The surface this nanobody covers on translation initiation factor 2 subunit beta, from Candidatus Lokiarchaeota, takes in a short strand, the edge of a helix and a pair of cysteine-bearing loops. CDR3 runs along the strand, while CDR1, CDR2 and part of the framework rest against the loops. All structures and outcomes here come from a prediction model, not from measurement, and real binding may differ.

Target sequence: MSEEEYTKLLDRAFEKIPEGFHETDRWKIPTARLEFEGKNTLIVNFKEIIENLKRDDKHFIKFILQEVGTAGGIKGNKAILKGKQKLSTIDRLIKNYCEKFVICETCLKPDTVIIKEGRSHLLVCHACGTRHPVKL

Starting nanobody: EVQLVESGGGLVQAGGSLRLSCAASGFTSSSNAMTWYRQAPGKEREWVAAISSGGSINYADSVKGRFTISRDNSKNTVYLQMNSLKPEDTAVYYCNVRLLVTEREFGSYWGQGTQVTVSS

Here is the predicted structure of the unmutated complex.
């Protein structure tokens, strides 16, 4: 039995333990993986980032492009940005995006959705019930 | 080490009251949002009440007017006063906090829970 198989068996066993089991849950702001294509930068794990954040891919890429000050878009499972971009810049912008549009400012949980209410948008936290206006 | 220890659960008749406590250690509870959840048998864990670091309070609709969250900063403890209890309030009650553990990583911490049973 591999360590991975043993770990999975323990995880399933803990799921069946009576109520009151103490556990810690962690969430990490995703980081980009970059490749270069000519004079362009690709975010090759773009789909994985979007799936982790559970946010609209067009909104996310528009934020990145606007903050960098360049053109680009979605290319399959990747994003393409004109120019050679630094990993540190892209990772900082992902963090900034999460702070503005994903992480609840009240409880710091990422269990949020953006909903439209009339002409306004709200960041709604499913962990603490707080509603925060956001500007898309 | 971050720890949350719930207490104050028990068996009570419908219409009765209980006061739950969540003793926090390893962090300052007044600097963080503290949240109560509950999980009834065969159901998903549901949010009950929250108190922010700034003192803002929110309740789930099912408990508004009956439950009151508060805290005592001198004891690093959060309370859930539960009045007018109903059988449907029967659940294990959990205290929760989410802390920044690195500049990019958040940890969610749970206590072991305290059983509340409301008999009809």
């Amino acid at each position: 039995m591999s360590e991975e198989e043993y770990t999975k068996l323990l995880d399933r066993a803990f799921e069946k333990i009576p109520e009151g089991f103490h556990e810690t849950d962690r969430w990490k702001i995703p980081t980009a993986r970059l490749e270069f294509e000519g004079k362009n930068t690709l975010i090759v794990n773009f789909k994985e980032i979007i799936e982790n954040l559970k946010r609209d891919d067009k909104h996310f890429i528009k934020f990145i492009l606007q903050e960098v000050g360049t053109a680009g878009g979605i290319k399959g499972n990747k994003a393409i940005l004109k120019g050679k971009q630094k990993l540190s810049t892209i990772d900082r912008l992902i963090k900034n995006y999460c702070e503005k549009f994903v992480i609840c400012e009240t409880c710091l949980k990422p269990d949020t959705v953006i909903i439209k209410e009339g002409r306004s948008h709200l960041l709604v936290c499913h962990a603490c019930g707080t509603r925060h206006p956001v500007k898309l | 080490e971050v720890q949350l220890v719930e207490s104050g659960g028990g068996l009570v008749q419908a219409g009765g009251s209980l006061r739950l406590s969540c003793a926090a250690s390893g962090f300052t509870s007044s600097s963080n949002a503290m949240t109560w959840y509950r999980q009834a048998p065969g159901k998903e864990r549901e949010w009950v009440a929250a108190i922010s670091s700034g003192g803002s309070i929110n309740y789930a609709d099912s408990v508004k007017g009956r439950f009151t969250i508060s805290r005592d900063n001198s004891k690093n403890t959060v309370y859930l006063q539960m009045n007018s209890l109903k059988p449907e309030d029967t659940a294990v009650y959990y205290c929760n906090v989410r802390l920044l553990v690195t500049e990019r990583e958040f940890g969610s911490y749970w206590g072991q829970g305290t059983q509340v049973t409301v008999s009809s």

Residues are numbered sequentially along each chain, not by an antibody scheme. Each candidate is built on the running best and compared with it, beginning with the starting nanobody.

The first candidate changes Arg98 to Met in CDR3, and predicted affinity increases. Both side chains pack against the target's Leu108 and Lys109, though the pose shifts. Methionine keeps a long, flexible chain for the leucine without bringing a positive charge close to the lysine, which probably explains the gain. This becomes the running best.

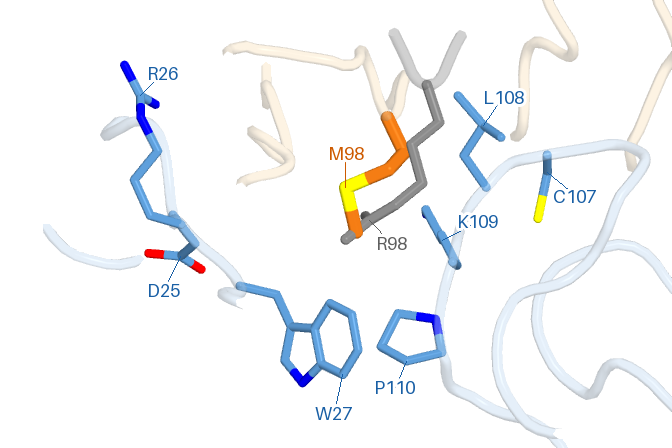
Arg98 to Met, with the old side chain in gray, the new one in orange and target residues, including Leu108 and Lys109, in blue. Only one of the repeated predictions is pictured each time, with dashes for its possible hydrogen bonds; the text goes by what most predictions agree on, which may be fewer bonds.

Changing Thr35 to Pro in CDR1 lowers predicted affinity. Neither residue holds a steady contact with the target, and the binder's Tyr37 even gains packing on target Ala127. The cost may be internal, since proline lacks the backbone NH that a strand uses for pairing.

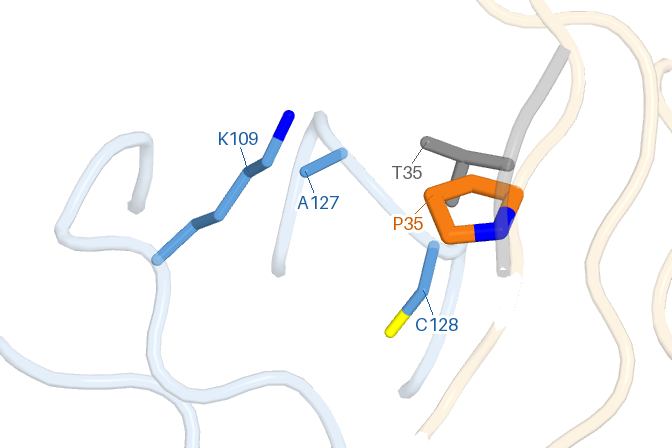
Thr35 to Pro, shown with target Lys109, Ala127 and Cys128.

With Arg104 to His in CDR3, predicted affinity decreases sharply. The arginine pairs its backbone with target Ile29, packs against Ile29, Thr31 and Asp91, and hydrogen-bonds to the backbones of Pro30 and Asp91. A short imidazole may fit this site poorly, but the variant cannot be placed with confidence, so its contacts are unknown.

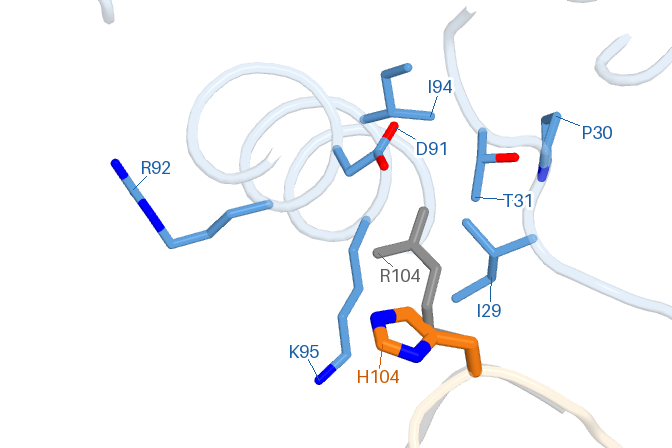
Arg104 to His, beside target Ile29, Pro30, Thr31 and Asp91.

Two CDR3 substitutions, Asn96 to Ser and Leu99 to Tyr, together bring a large decrease in predicted affinity. Asn96 hydrogen-bonds to target Lys109, which the shorter serine might not reach, while Leu99 has no stable partner on the target. No reliable pose emerges, and either change could be responsible.

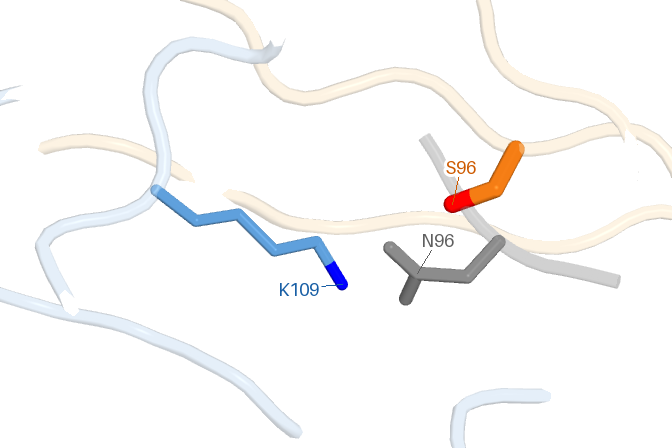
Asn96 to Ser, with target Lys109.

Tyr109 to Phe, also in CDR3, leaves predicted affinity about the same. Removing the hydroxyl shifts the pose: the ring's packing on target Thr24 lapses, and the binder's Trp110 gains a hydrogen bond to target Asp25. The two effects may offset each other. The running best keeps its tyrosine.

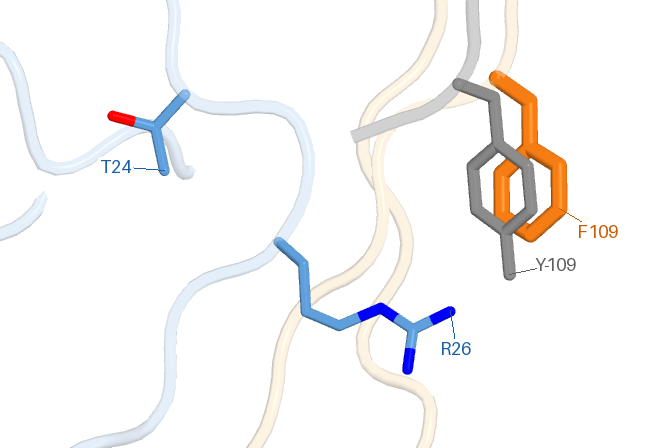
Tyr109 to Phe, near target Thr24 and Arg26.

When the binder takes both Arg104 to Tyr and Glu105 to Tyr, predicted affinity decreases. Tyr104 keeps the backbone pairing with target Ile29 and packs on Ile29, Thr31 and Lys95, but the hydrogen bonds to Pro30 and Asp91 are gone. Tyr105 still lies against target Arg26 and Lys28, without the glutamate's salt bridge to Arg26. Packing seems a poor exchange for these polar contacts, though the two losses cannot be separated.

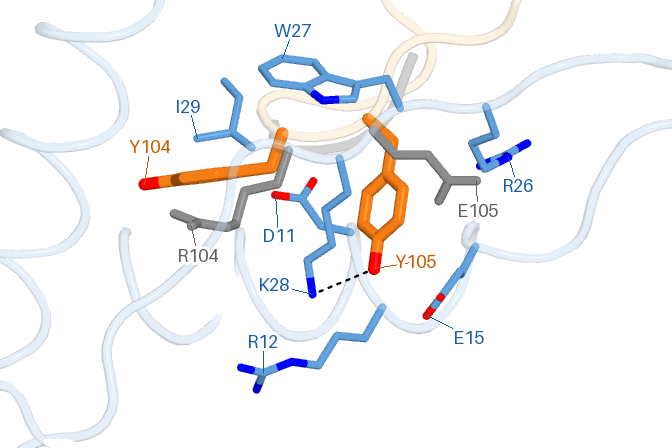
Arg104 to Tyr and Glu105 to Tyr, with the old binder laid onto the new pose near target Arg26, Lys28 and Ile29.

Pairing Leu99 to Asp with Ser108 to Pro in CDR3 cuts predicted affinity steeply. Ser108 forms a backbone hydrogen bond with target Asp25, which proline could disrupt by constraining the chain and removing its NH. Aspartate meanwhile puts a charge in place of a hydrophobic group. Both explanations are tentative, as the model settles on no dependable pose.

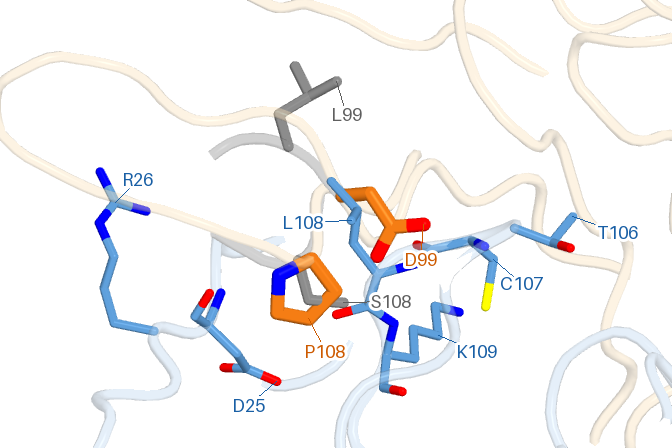
Leu99 to Asp and Ser108 to Pro, laid onto the earlier design's pose near target Asp25, Arg26 and Leu108.

Thr35 to Ser in CDR1, combined with Val101 to Ala in CDR3, gives a much lower predicted affinity. Val101 packs on target Arg26, whereas Thr35 makes no lasting contact. Trimming both β-branched residues might loosen the binder's own structure, but the placement is too uncertain to show what goes missing.

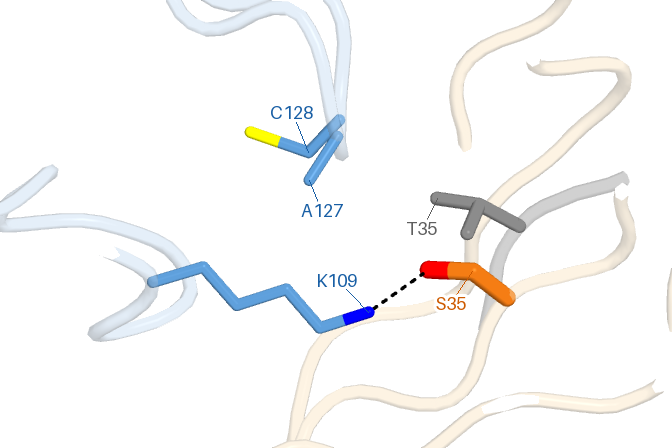
Thr35 to Ser, shown with target Lys109, Ala127 and Cys128.

In CDR2, Asn58 to Asp decreases predicted affinity. Asparagine hydrogen-bonds to the backbone of target Cys128, while aspartate only grazes Cys128, Gly129 and Thr130. The two are nearly identical in shape, so the site probably prefers a neutral amide that can donate a hydrogen bond.

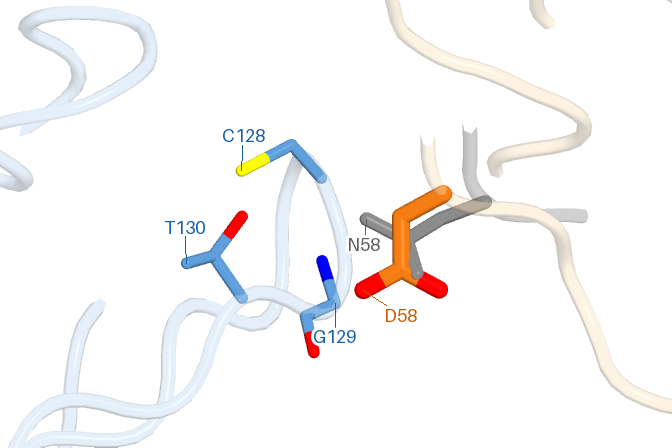
Asn58 to Asp, beside target Cys128, Gly129 and Thr130.

A candidate carrying Ser52 to Thr in CDR2 and Arg104 to Gly in CDR3 loses predicted affinity. In the shifted pose, threonine packs on target Thr106 as serine does. Glycine retains only the backbone pairing with target Ile29. The missing side chain is the likelier cause, although the threonine is not tested alone.

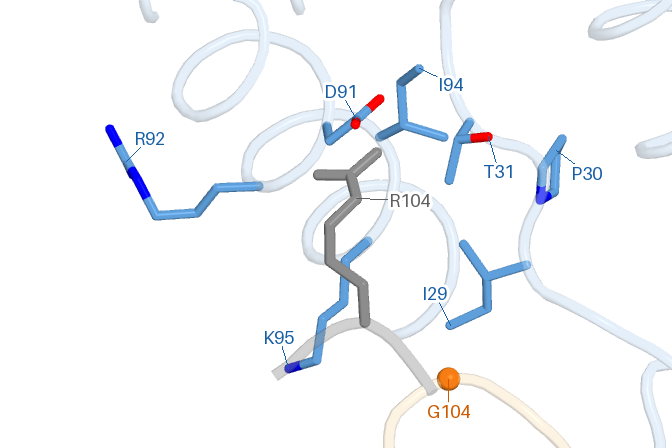
Arg104 to Gly, with target Ile29, Pro30, Thr31 and Asp91.

Leu99 to Trp with Phe106 to Glu, both in CDR3, produces a large drop in predicted affinity. Phe106 pairs its backbone with target Trp27 and nestles among Trp27, Ile29, Ile103 and Leu108, a hydrophobic cluster where a carboxylate would be costly to bury. The bulky tryptophan may add to the loss, and there is no trustworthy pose to tell them apart.

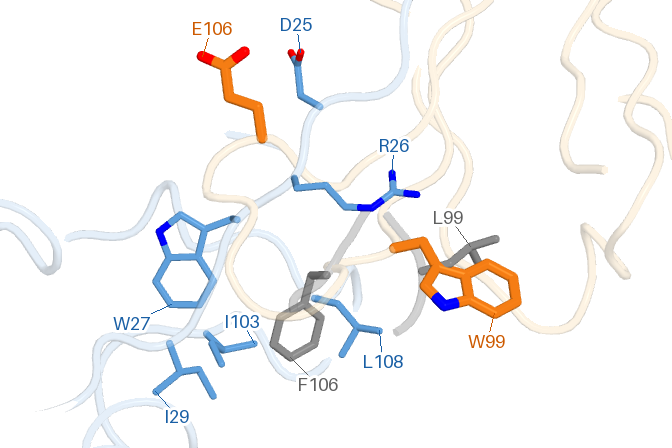
Leu99 to Trp and Phe106 to Glu, laid onto the earlier design's pose near target Trp27, Ile29, Ile103 and Leu108.

Predicted affinity decreases with Leu99 to Phe alone. Neither side chain engages the target steadily. The pose shifts, adding a hydrogen bond from the binder's Arg104 to the backbone of target Ile29 and packing between binder Trp110 and target Glu23. These gains do not explain the decline; an aromatic ring may simply disturb the shape of CDR3.

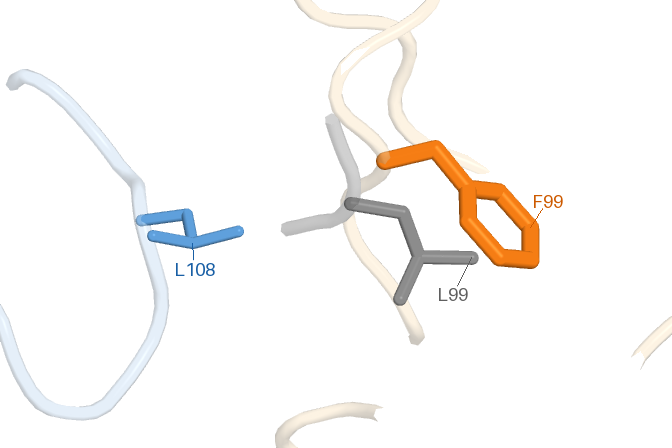
Leu99 to Phe, near target Leu108.

Making Ala50 to Gly and Asn58 to Glu together in CDR2 also reduces predicted affinity. Alanine's faint contact with target Cys128 disappears as the pose moves, and glutamate packs on target Thr130 instead of bonding to the Cys128 backbone. This agrees with the aspartate result at position 58, although the glycine could contribute.

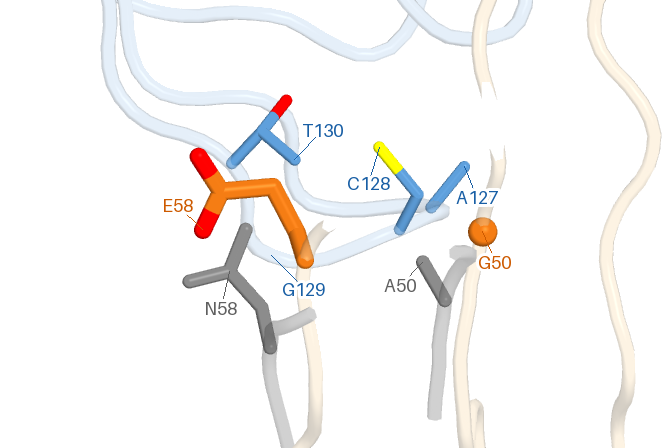
Ala50 to Gly and Asn58 to Glu, with target Ala127, Cys128, Gly129 and Thr130.

With Arg104 to Ile and Ser108 to Asn, predicted affinity is essentially unchanged. Isoleucine keeps the backbone pairing with target Ile29 and packs on Lys28, Ile29 and Lys95, while asparagine keeps the backbone bond to target Asp25 and adds packing there. The pose shifts, and the binder's Glu105 loses contact with target Lys28. Arginine is thus replaceable in this pairing, perhaps because new packing compensates for its hydrogen bonds. Neither substitution is carried forward.

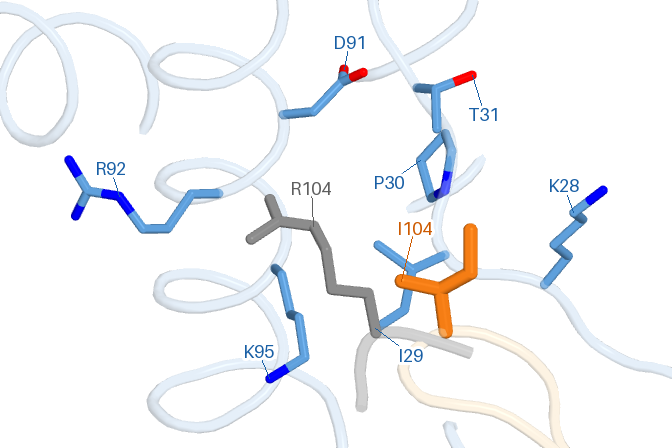
Arg104 to Ile, among target Lys28, Ile29, Thr31 and Lys95.

Ser56 to Arg in CDR2, together with Tyr109 to Lys in CDR3, increases predicted affinity. Serine has no steady partner, but the longer, positive arginine forms a salt bridge with the target's Glu105. In a shifted pose, the new lysine trades tyrosine's packing on target Thr24 for a hydrogen bond to the backbone of target Lys16, and binder Trp110 bonds to target Asp25. Either substitution may supply the gain, and both enter the running best.

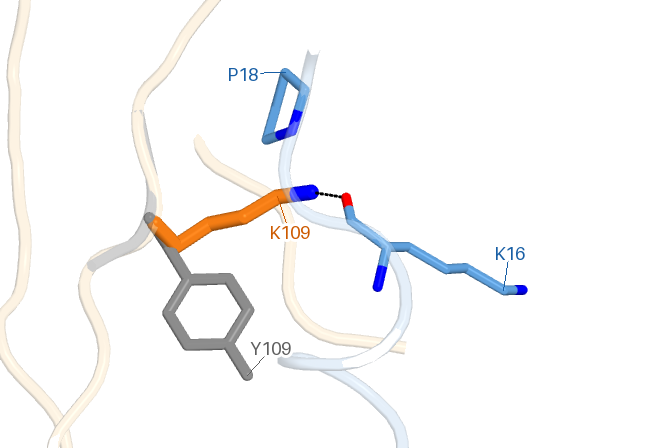
Tyr109 to Lys, with the old binder laid onto the new pose near target Lys16 and Pro18.

Leu99 to Val and Gly107 to Leu in CDR3 together raise predicted affinity greatly. Leu99 packs on target Phe14 in the running best, a contact that valine gives up. Gly107 only brushes target Asp25 and Arg26, whereas leucine packs on Thr24. As the pose shifts, binder Ala50 packs on target Cys128 and binder Ser52 forms a backbone hydrogen bond with target Thr106. The pair may seat the whole nanobody better, though neither substitution can be credited alone. Both are kept.

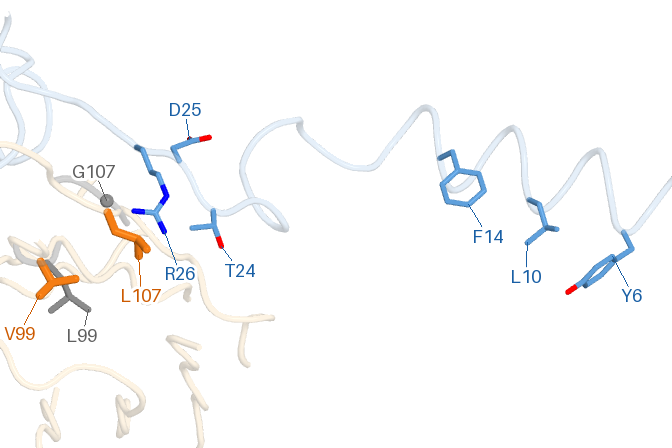
Leu99 to Val and Gly107 to Leu, with target Phe14, Thr24, Asp25 and Arg26.

This candidate is the best overall, with a confidently modelled interface and a predicted affinity far above that of the start. It carries Ser56 to Arg, Arg98 to Met, Leu99 to Val, Gly107 to Leu and Tyr109 to Lys. In its pose, the binder's Lys109 hydrogen-bonds to target Thr24, and framework residues Arg45, Tyr94 and Trp110 gather around target Phe21.

Final nanobody: EVQLVESGGGLVQAGGSLRLSCAASGFTSSSNAMTWYRQAPGKEREWVAAISSGGRINYADSVKGRFTISRDNSKNTVYLQMNSLKPEDTAVYYCNVMVLVTEREFLSKWGQGTQVTVSS

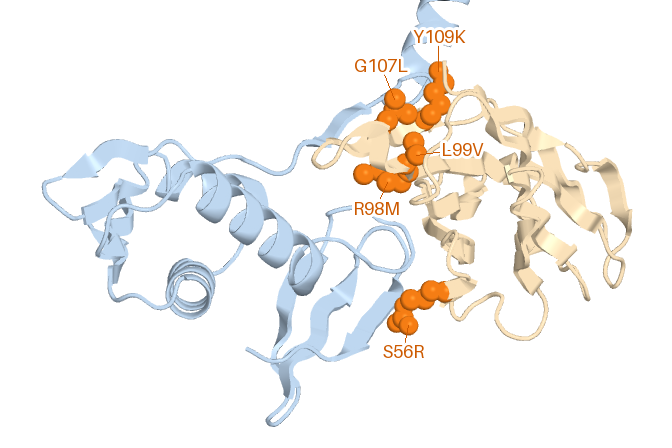
The whole final complex, with the target in pale blue, the binder in pale orange and side chains that differ from the start as orange spheres.

Against this target, the predictions favor a CDR3 whose backbone at positions 104, 106 and 108 pairs with target Ile29, Trp27 and Asp25. Along that stretch, the best design sets phenylalanine at 106 into the hydrophobic cluster, glutamate at 105 against target Arg26 and leucine at 107 against target Thr24. Arginine suits 104, where isoleucine is also tolerated alongside Asn108. Position 99 does best with a small aliphatic residue, valine, tested only with Leu107.

At the cysteine-bearing loops, the predictions favor uncharged methionine at binder position 98 beside target Leu108 and Lys109, and asparagine at 58 for the Cys128 backbone. Binder Tyr37 and Asn96 remain hydrogen-bond partners for target Lys109. Arginine at 56, facing the target's Glu105, is favored in combination with lysine at 109.

The predictions argue against histidine at 104, an aromatic ring at 99, an acid at 58 and proline at 35. Glutamate at 106, proline at 108 and the loss of Asn96, Val101 or Glu105 from the binder also look risky, though each is seen only alongside another substitution.